# Mutating a nanobody against a Pseudomonas tetratricopeptide repeat protein

An arginine in a loop marks the site studied here, with acidic residues beside it and hydrophobic helical residues nearby. The target is a tetratricopeptide repeat protein from Pseudomonas, possibly a single domain of it, and the binder is a 118-residue nanobody. Every structure and binding effect described is computed, not measured.

Target: SCAAGARAQLTFLRQAADLPDSAELKSRLAADAGDDEAAYQLAVQQLARQQYEAALDGLLKLFLRNRGYQDDLPRKTLVQVFDLLGNDHPLVTAYRRKLYQALY

Starting nanobody: EVQLQASGGGLVQPGGSLRLSCAASGIILPDYFLSWYRQAPGKQREVVATIIGGGNIKYQDSVEGRFTISRDMAKNTVYLQMNSLKPEDTAVYFCNATPLRDISVDYWGQGTQVTVSS

The predicted pose of the binder on its target:
């Protein structure tokens, strides 16, 4: 719903304010593609800027690599983004399909 | 309708082995992420092993080489073979199923206690 989506977007904005900037996080990932913290924090920075496709891509990769990162945080965040965008949004449809394809 | 029933825990000496079982009903195993989690006293719950629809497997670094996740489609059961057990492996172990088609849904089995102690 609109209220749930607005709360999710505000949450991402608040989280991003305390994180390293995107350039620093991208540099960390270039040095270590398995840096789960940097991967997640970059996704939060992207969500704060409404760069949803980039964030979903990073979250999907993190979920598939380490689903248990911080008590299933990648999955929980993917669900928050899907709820924010709505089930009819083309990105939600696309990324649900990508999850299905990655498992087969 | 979905039920996961974990069993096979117990007390074992260091270096010993245990096999955990998770009998599933109401699901078709390849349609799910199937995971074992564990939670030691005072610690955050953590994923130990996951097997997914196409058979791809992931392990936590600390258990790789010692633990083996598998599934038996005929018995609709997920297993965790735990070898070379260490005191650090002491925890309550849980099986988990997350549907591929709707990752907002999460099914948990009852915990089974594993204690590694001399």

Numbering is sequential along each chain, with no antibody scheme applied. Each round mutates the incumbent, the best design so far, and is compared with it.

## Round 1: S35W+T98D

The S35W+T98D variant, modelled in complex with the target, is seemingly a far weaker binder. In the incumbent, CDR1 Ser35 grazes target Arg67 and CDR3 Thr98 hydrogen-bonds to it. Aspartate could in principle pair with that arginine, but the variant cannot be placed reliably, and neither mutation can be blamed separately.

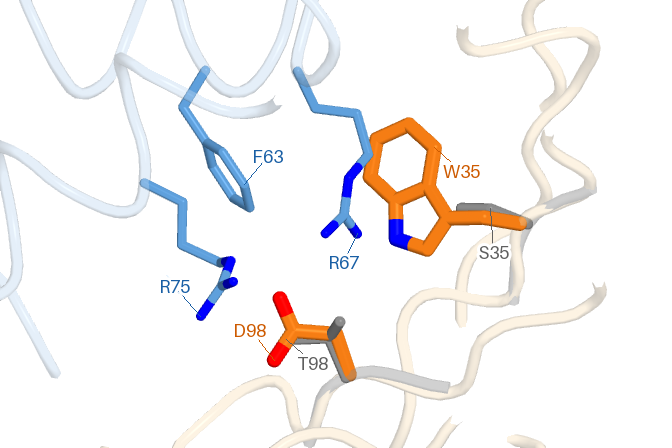
S35W+T98D overlaid on the earlier pose near target Phe63, Arg67 and Arg75, with old side chains gray, new ones orange and target residues blue. Only one of the repeated predictions is pictured each time, with dashes for its possible hydrogen bonds; some don't hold up in repeat predictions, and the text doesn't count them.

## Round 2: I103L

Swap in I103L and the nanobody is predicted to bind more weakly. CDR3 Ile103 lies against target Arg75, Leu78, Val79 and Leu99, and its backbone hydrogen-bonds to Arg75. Leucine merely moves a branch, yet its pose is uncertain, so contacts do not explain the loss.

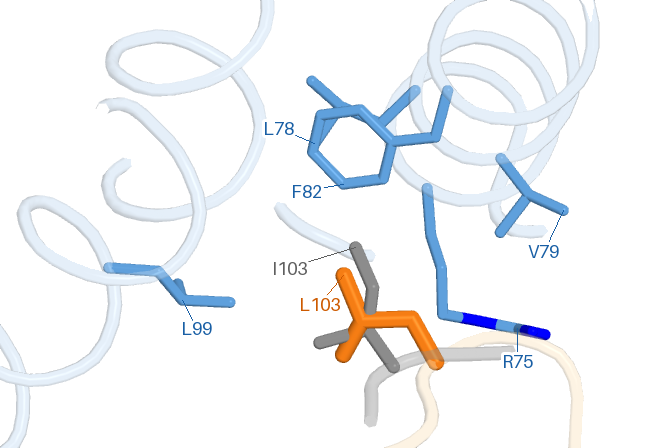
I103L beside target Arg75, Leu78, Val79 and Leu99.

## Round 3: L100M

The prediction for L100M is a neutral change. Methionine at this CDR3 position rests against target Leu103 and Tyr104 as leucine does, although binder Arg101 loses touch with target Tyr100. Either hydrophobic chain appears to serve, and the incumbent stays.

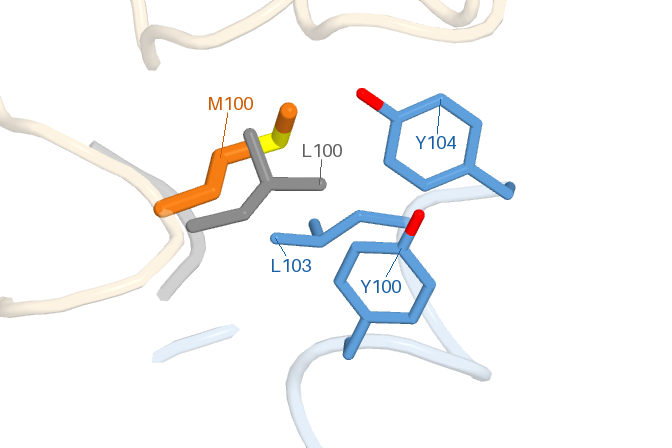
L100M beside target Tyr100, Leu103 and Tyr104.

## Round 4: T98A

Predicted binding with T98A worsens sharply, and no dependable pose emerges. Alanine lacks the hydroxyl that bonds to target Arg67 and also fills less space. Either loss could be responsible.

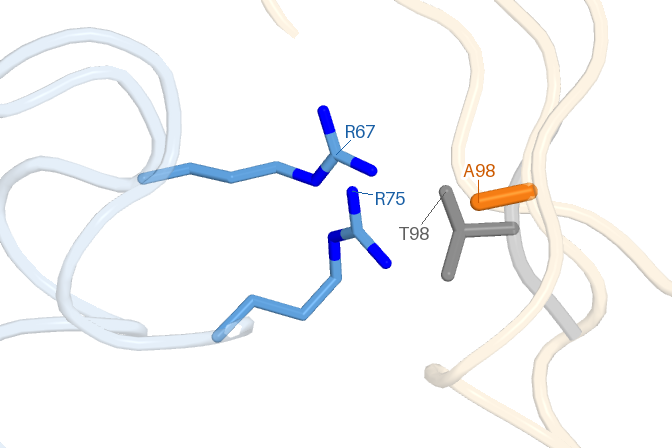
T98A beside target Arg67 and Arg75.

## Round 5: F33Y+G54M+L100F+I103Y

The F33Y+G54M+L100F+I103Y variant is modelled as a much weaker binder, with no settled pose. In the incumbent, CDR1 Phe33 contacts target Phe63, Leu64 and Leu103, while CDR2 Gly54 makes a backbone hydrogen bond with that same Leu103. Both are enlarged, and the aliphatic CDR3 residues 100 and 103 become aromatic. Crowding is plausible, but its source is unresolved.

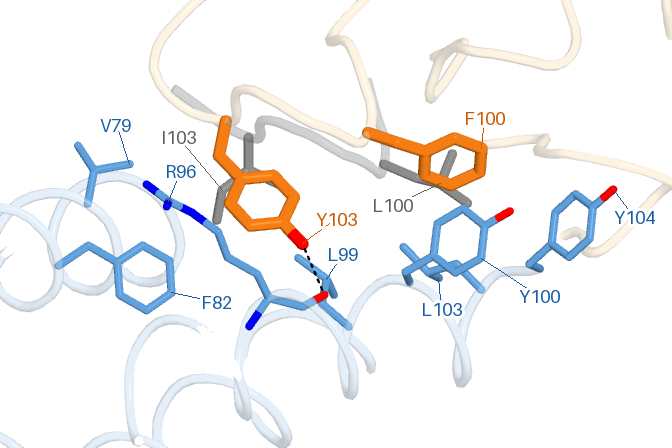
The L100F and I103Y mutations near target Val79, Leu99, Tyr100, Leu103 and Tyr104.

## Round 6: T98L+L100I

With T98L+L100I, the nanobody ends up a stronger binder in the prediction. Leu98 gives up threonine's hydrogen bond and instead nestles against target Phe63, Arg67 and Arg75. Binder Ile100 keeps the contacts with target Leu103 and Tyr104 and adds target Tyr100. Binder Ser35 and Asn96 now hydrogen-bond to Arg67, while binder Asp106 loses its packing against Arg75.

Arginine has a hydrocarbon stem as well as a charged tip, so a leucine can cover it while polar neighbors supply hydrogen bonds. This suggests that alanine in round 4 lacked bulk, although neither new mutation is tested alone. The pair is carried forward.

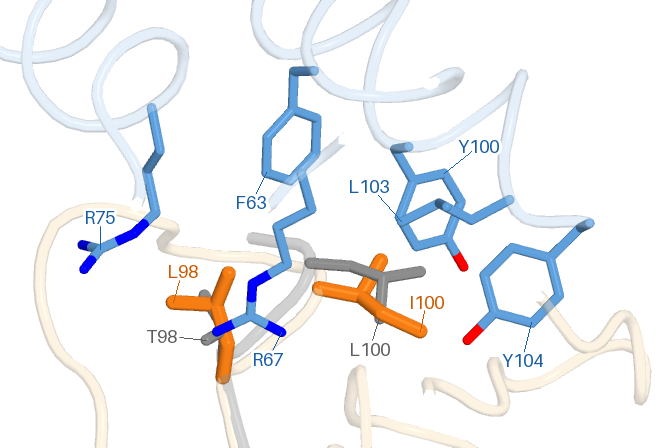
T98L+L100I among target Phe63, Arg67, Arg75, Tyr100, Leu103 and Tyr104.

## Round 7: D31Q+I103R

For D31Q+I103R, the computed result is a large setback, with no trustworthy pose. CDR1 Asp31 only brushes target Tyr104 in the incumbent, whereas binder Ile103 occupies the patch around target Leu78, Val79 and Leu99. A positive charge on that hydrophobic surface, next to target Arg75, is the likelier cause, though it is not isolated.

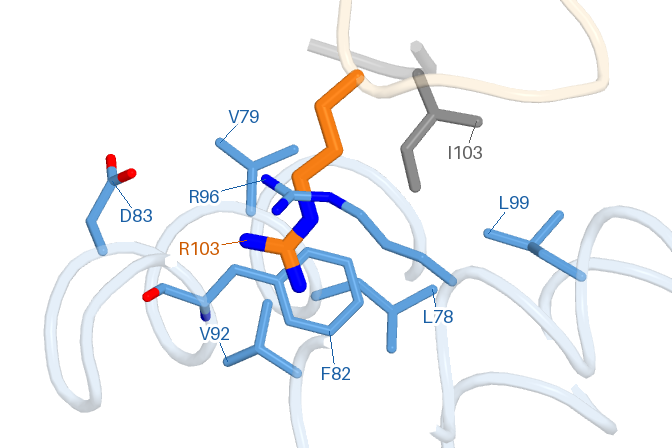
I103R overlaid on the earlier pose near target Leu78, Val79, Phe82 and Leu99.

## Round 8: P30I+F33Y+L98N+I100F

Modelled binding with P30I+F33Y+L98N+I100F falls steeply, and the complex is poorly defined. CDR1 Pro30 has little contact to lose, but binder Phe33, Leu98 and Ile100 together cover target Phe63, Tyr100 and Leu103. Polar asparagine or a bulky ring at binder position 100 could disrupt this cover, but the effects cannot be separated.

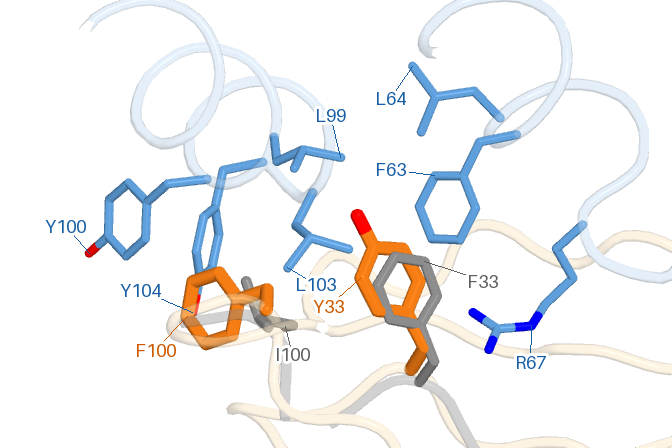
The F33Y and I100F mutations near target Phe63, Arg67, Tyr100, Leu103 and Tyr104.

## Round 9: I103L

The I103L variant, modelled on the present incumbent, seemingly binds no differently and is not kept. Leucine retains the backbone hydrogen bond to target Arg75 and the packing against Arg75 and Leu99, but loses Leu78 and Val79. The same mutation is unfavorable in round 2, so the changes from round 6 apparently make the interface more forgiving.

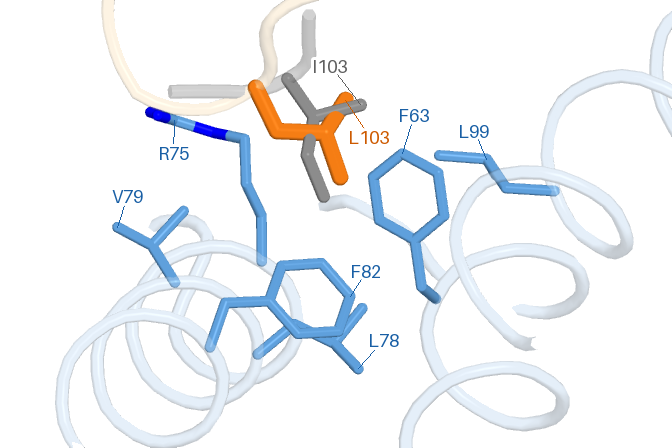
I103L beside target Arg75, Leu78, Val79 and Leu99.

## Round 10: P30L+L98Y

Introduce P30L+L98Y and predicted binding becomes far weaker, leaving the pose in doubt. Binder Pro30 is marginal to the interface, while Leu98 sits among target Phe63, Arg67 and Arg75. Tyrosine may be too large for that space, although removing proline could also reshape CDR1.

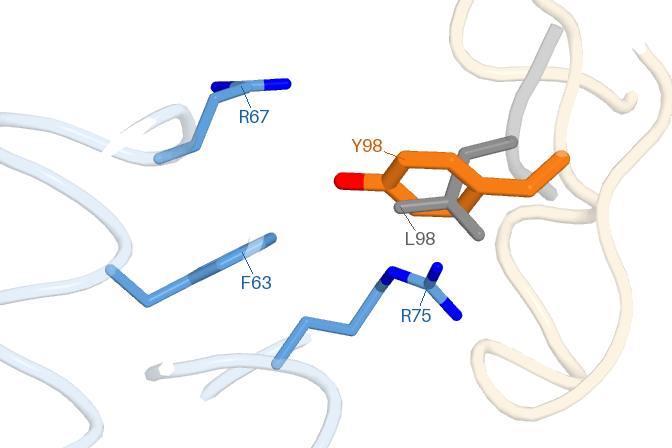
The L98Y mutation beside target Phe63, Arg67 and Arg75.

## Round 11: S35W

S35W amounts to a predicted setback. Tryptophan leans on target Arg67 in place of serine's hydrogen bond, and binder Asp106 gains a salt bridge to that arginine. However, framework Tyr37 loses its hydrogen bond and packing with target Asp72, and framework Gln44 loses target Asp71. The large ring probably displaces the acidic loop from the framework.

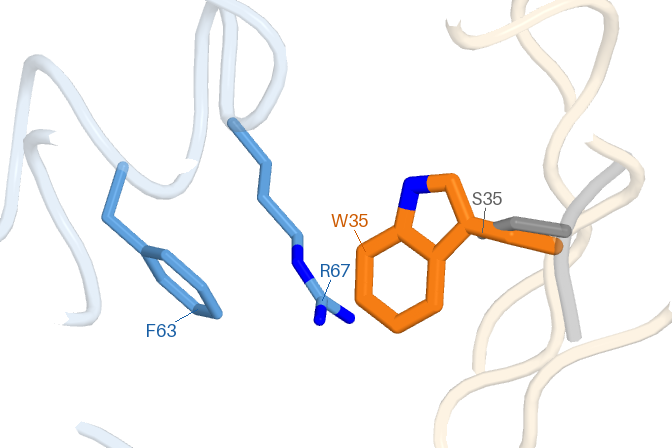
S35W beside target Phe63 and Arg67.

## Round 12: F33Y+G54L

Computed binding with F33Y+G54L holds, and the incumbent stays. Binder Tyr33 meets target Phe63 and Leu103 just as phenylalanine does. Leu54 reaches target Tyr104, where glycine only skims target Leu103, without a net gain. F33Y alone is therefore an unlikely explanation for rounds 5 and 8.

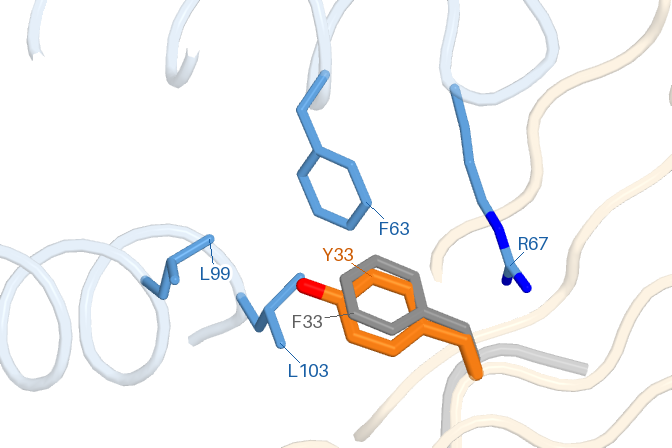
The F33Y mutation near target Phe63, Arg67 and Leu103.

## Round 13: P30S+I52T+I103L+D106T

The P30S+I52T+I103L+D106T variant is, as modelled, a far stronger binder. CDR2 Thr52 keeps isoleucine's contact with target Leu103, adds packing against target Tyr104 and hydrogen-bonds to its backbone. CDR3 Thr106 gives up aspartate's salt bridge to target Arg75 but also removes a negative charge close to target Asp72. Binder Ser30 remains peripheral, and binder Leu103 behaves as in round 9.

Binder Phe33, Tyr37 and Val47 all close in on target Arg67, while contacts with target Gly68 and Asp71 lapse. The new hydrogen bond and the relief of repulsion are plausible contributors, though neither is isolated. All four mutations are carried forward.

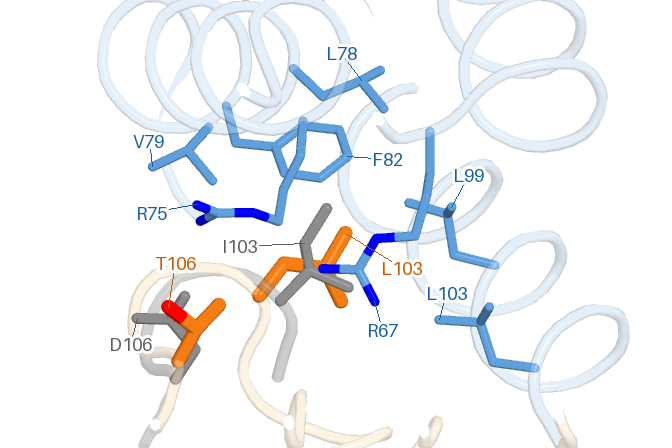
The I103L and D106T mutations near target Arg67, Arg75, Leu78, Val79 and Leu99.

## Round 14: F33L

Substituting F33L gives a stronger predicted binder and a new incumbent. Leucine keeps the contacts with target Arg67 and Leu103 but loses Phe63, and binder Thr52 no longer packs against target Tyr104. These losses do not explain the gain, though a smaller hydrophobic side chain may fit more comfortably.

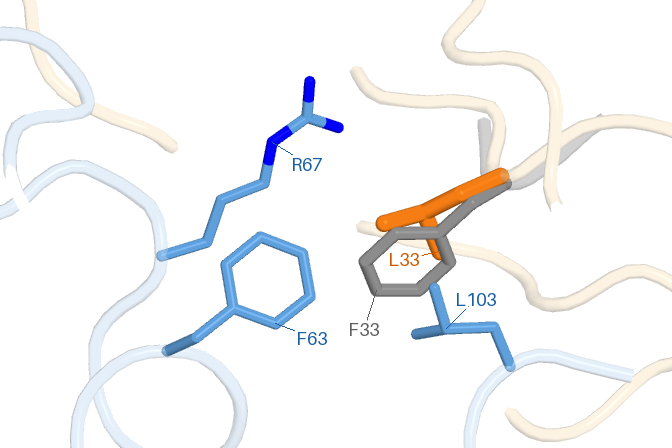
F33L beside target Phe63, Arg67 and Leu103.

## Round 15: L33D+K58D

The forecast for L33D+K58D is a large setback, with no credible pose. In the incumbent, Leu33 covers target Arg67 and Leu103, and CDR2 Lys58 hydrogen-bonds to the backbone of target Leu64 and Arg65. Aspartate would put a charge on the hydrophobic contact at position 33 and cannot donate hydrogen bonds at 58. Either change could account for the result.

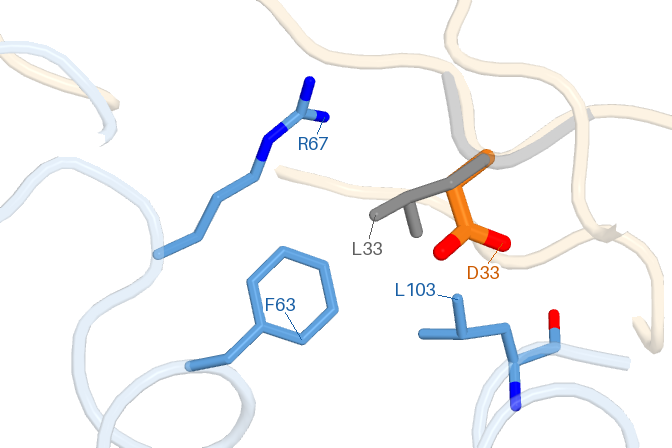
The L33D mutation overlaid on the earlier pose near target Phe63, Arg67 and Leu103.

## Round 16: L33Y+L103E

Expected binding with L33Y+L103E drops sharply, and the placement is unreliable. Tyrosine returns a ring to the space beside target Arg67 and Leu103, while glutamate replaces the leucine lying against target Arg75 and Leu99. Since Tyr33 is tolerated in round 12, on an earlier design, the charge at binder position 103 is the likelier problem.

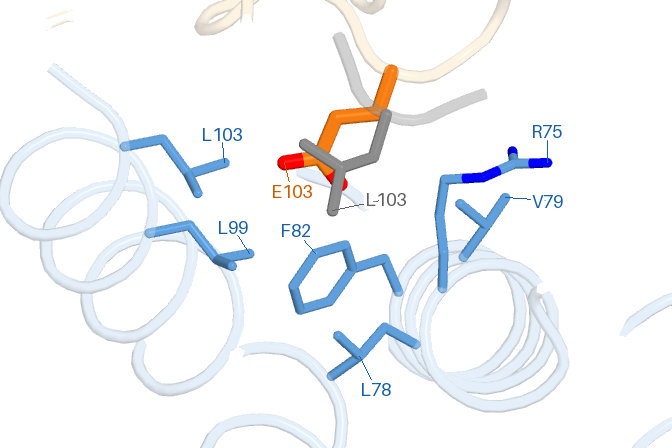
The L103E mutation overlaid on the earlier pose near target Arg75, Leu78, Val79 and Leu99.

## Round 17: L103V

The L103V variant appears in the model to bind about as well as the incumbent and is not adopted. Valine preserves the backbone hydrogen bond to target Arg75 and the contacts with Arg75 and Leu99, while binder Arg101 gains a hydrogen bond to target Tyr100. In this background, a smaller aliphatic side chain seems sufficient.

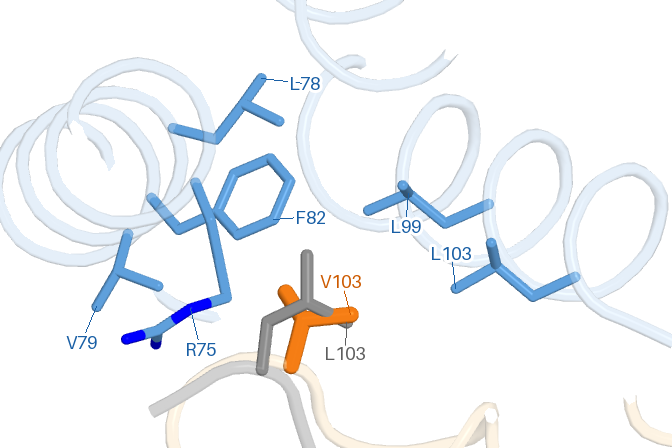
L103V beside target Arg75, Leu78, Val79 and Leu99.

## The final design and what the target favors

The best design is the round 14 incumbent, carrying P30S+F33L+I52T+T98L+L100I+I103L+D106T. It is predicted to bind far better than the start, with a confidently modelled interface.

Final nanobody: EVQLQASGGGLVQPGGSLRLSCAASGIILSDYLLSWYRQAPGKQREVVATITGGGNIKYQDSVEGRFTISRDMAKNTVYLQMNSLKPEDTAVYFCNALPIRDLSVTYWGQGTQVTVSS

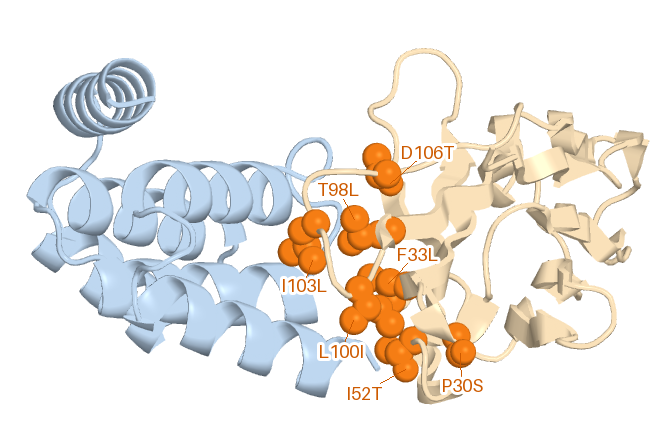
The final complex, with the target pale blue, the binder pale orange and side chains that differ from the start shown as orange spheres.

The predictions favor surrounding target Arg67 with both polar and hydrophobic partners. Binder Ser35, Tyr37 and Asn96 supply its hydrogen bonds, while leucines at 33 and 98 pack against it, Leu98 also reaching target Phe63 and Arg75. Along the target's helices, they favor aliphatic side chains at binder position 100, against Tyr100 and Leu103, and at binder position 103, against Arg75 and Leu99. Isoleucine, leucine and valine each serve at 103, depending on the background.

Polar contacts secure the edges in the model. Binder Thr52, Gly53 and Lys58 hydrogen-bond to the target backbone, while framework Tyr37 and Arg45 engage target Asp72 and Asp71, respectively. The favored design also has a neutral residue at binder position 106, where aspartate sits close to target Asp72.

The clearest mutations to avoid are tryptophan at binder position 35 and alanine at 98, each predicted to be harmful alone. On evidence from combined mutations only, the predictions also disfavor charges at 33 and 103, aspartate at 58 or 98, asparagine at 98, and aromatic rings at 98, 100 and 103.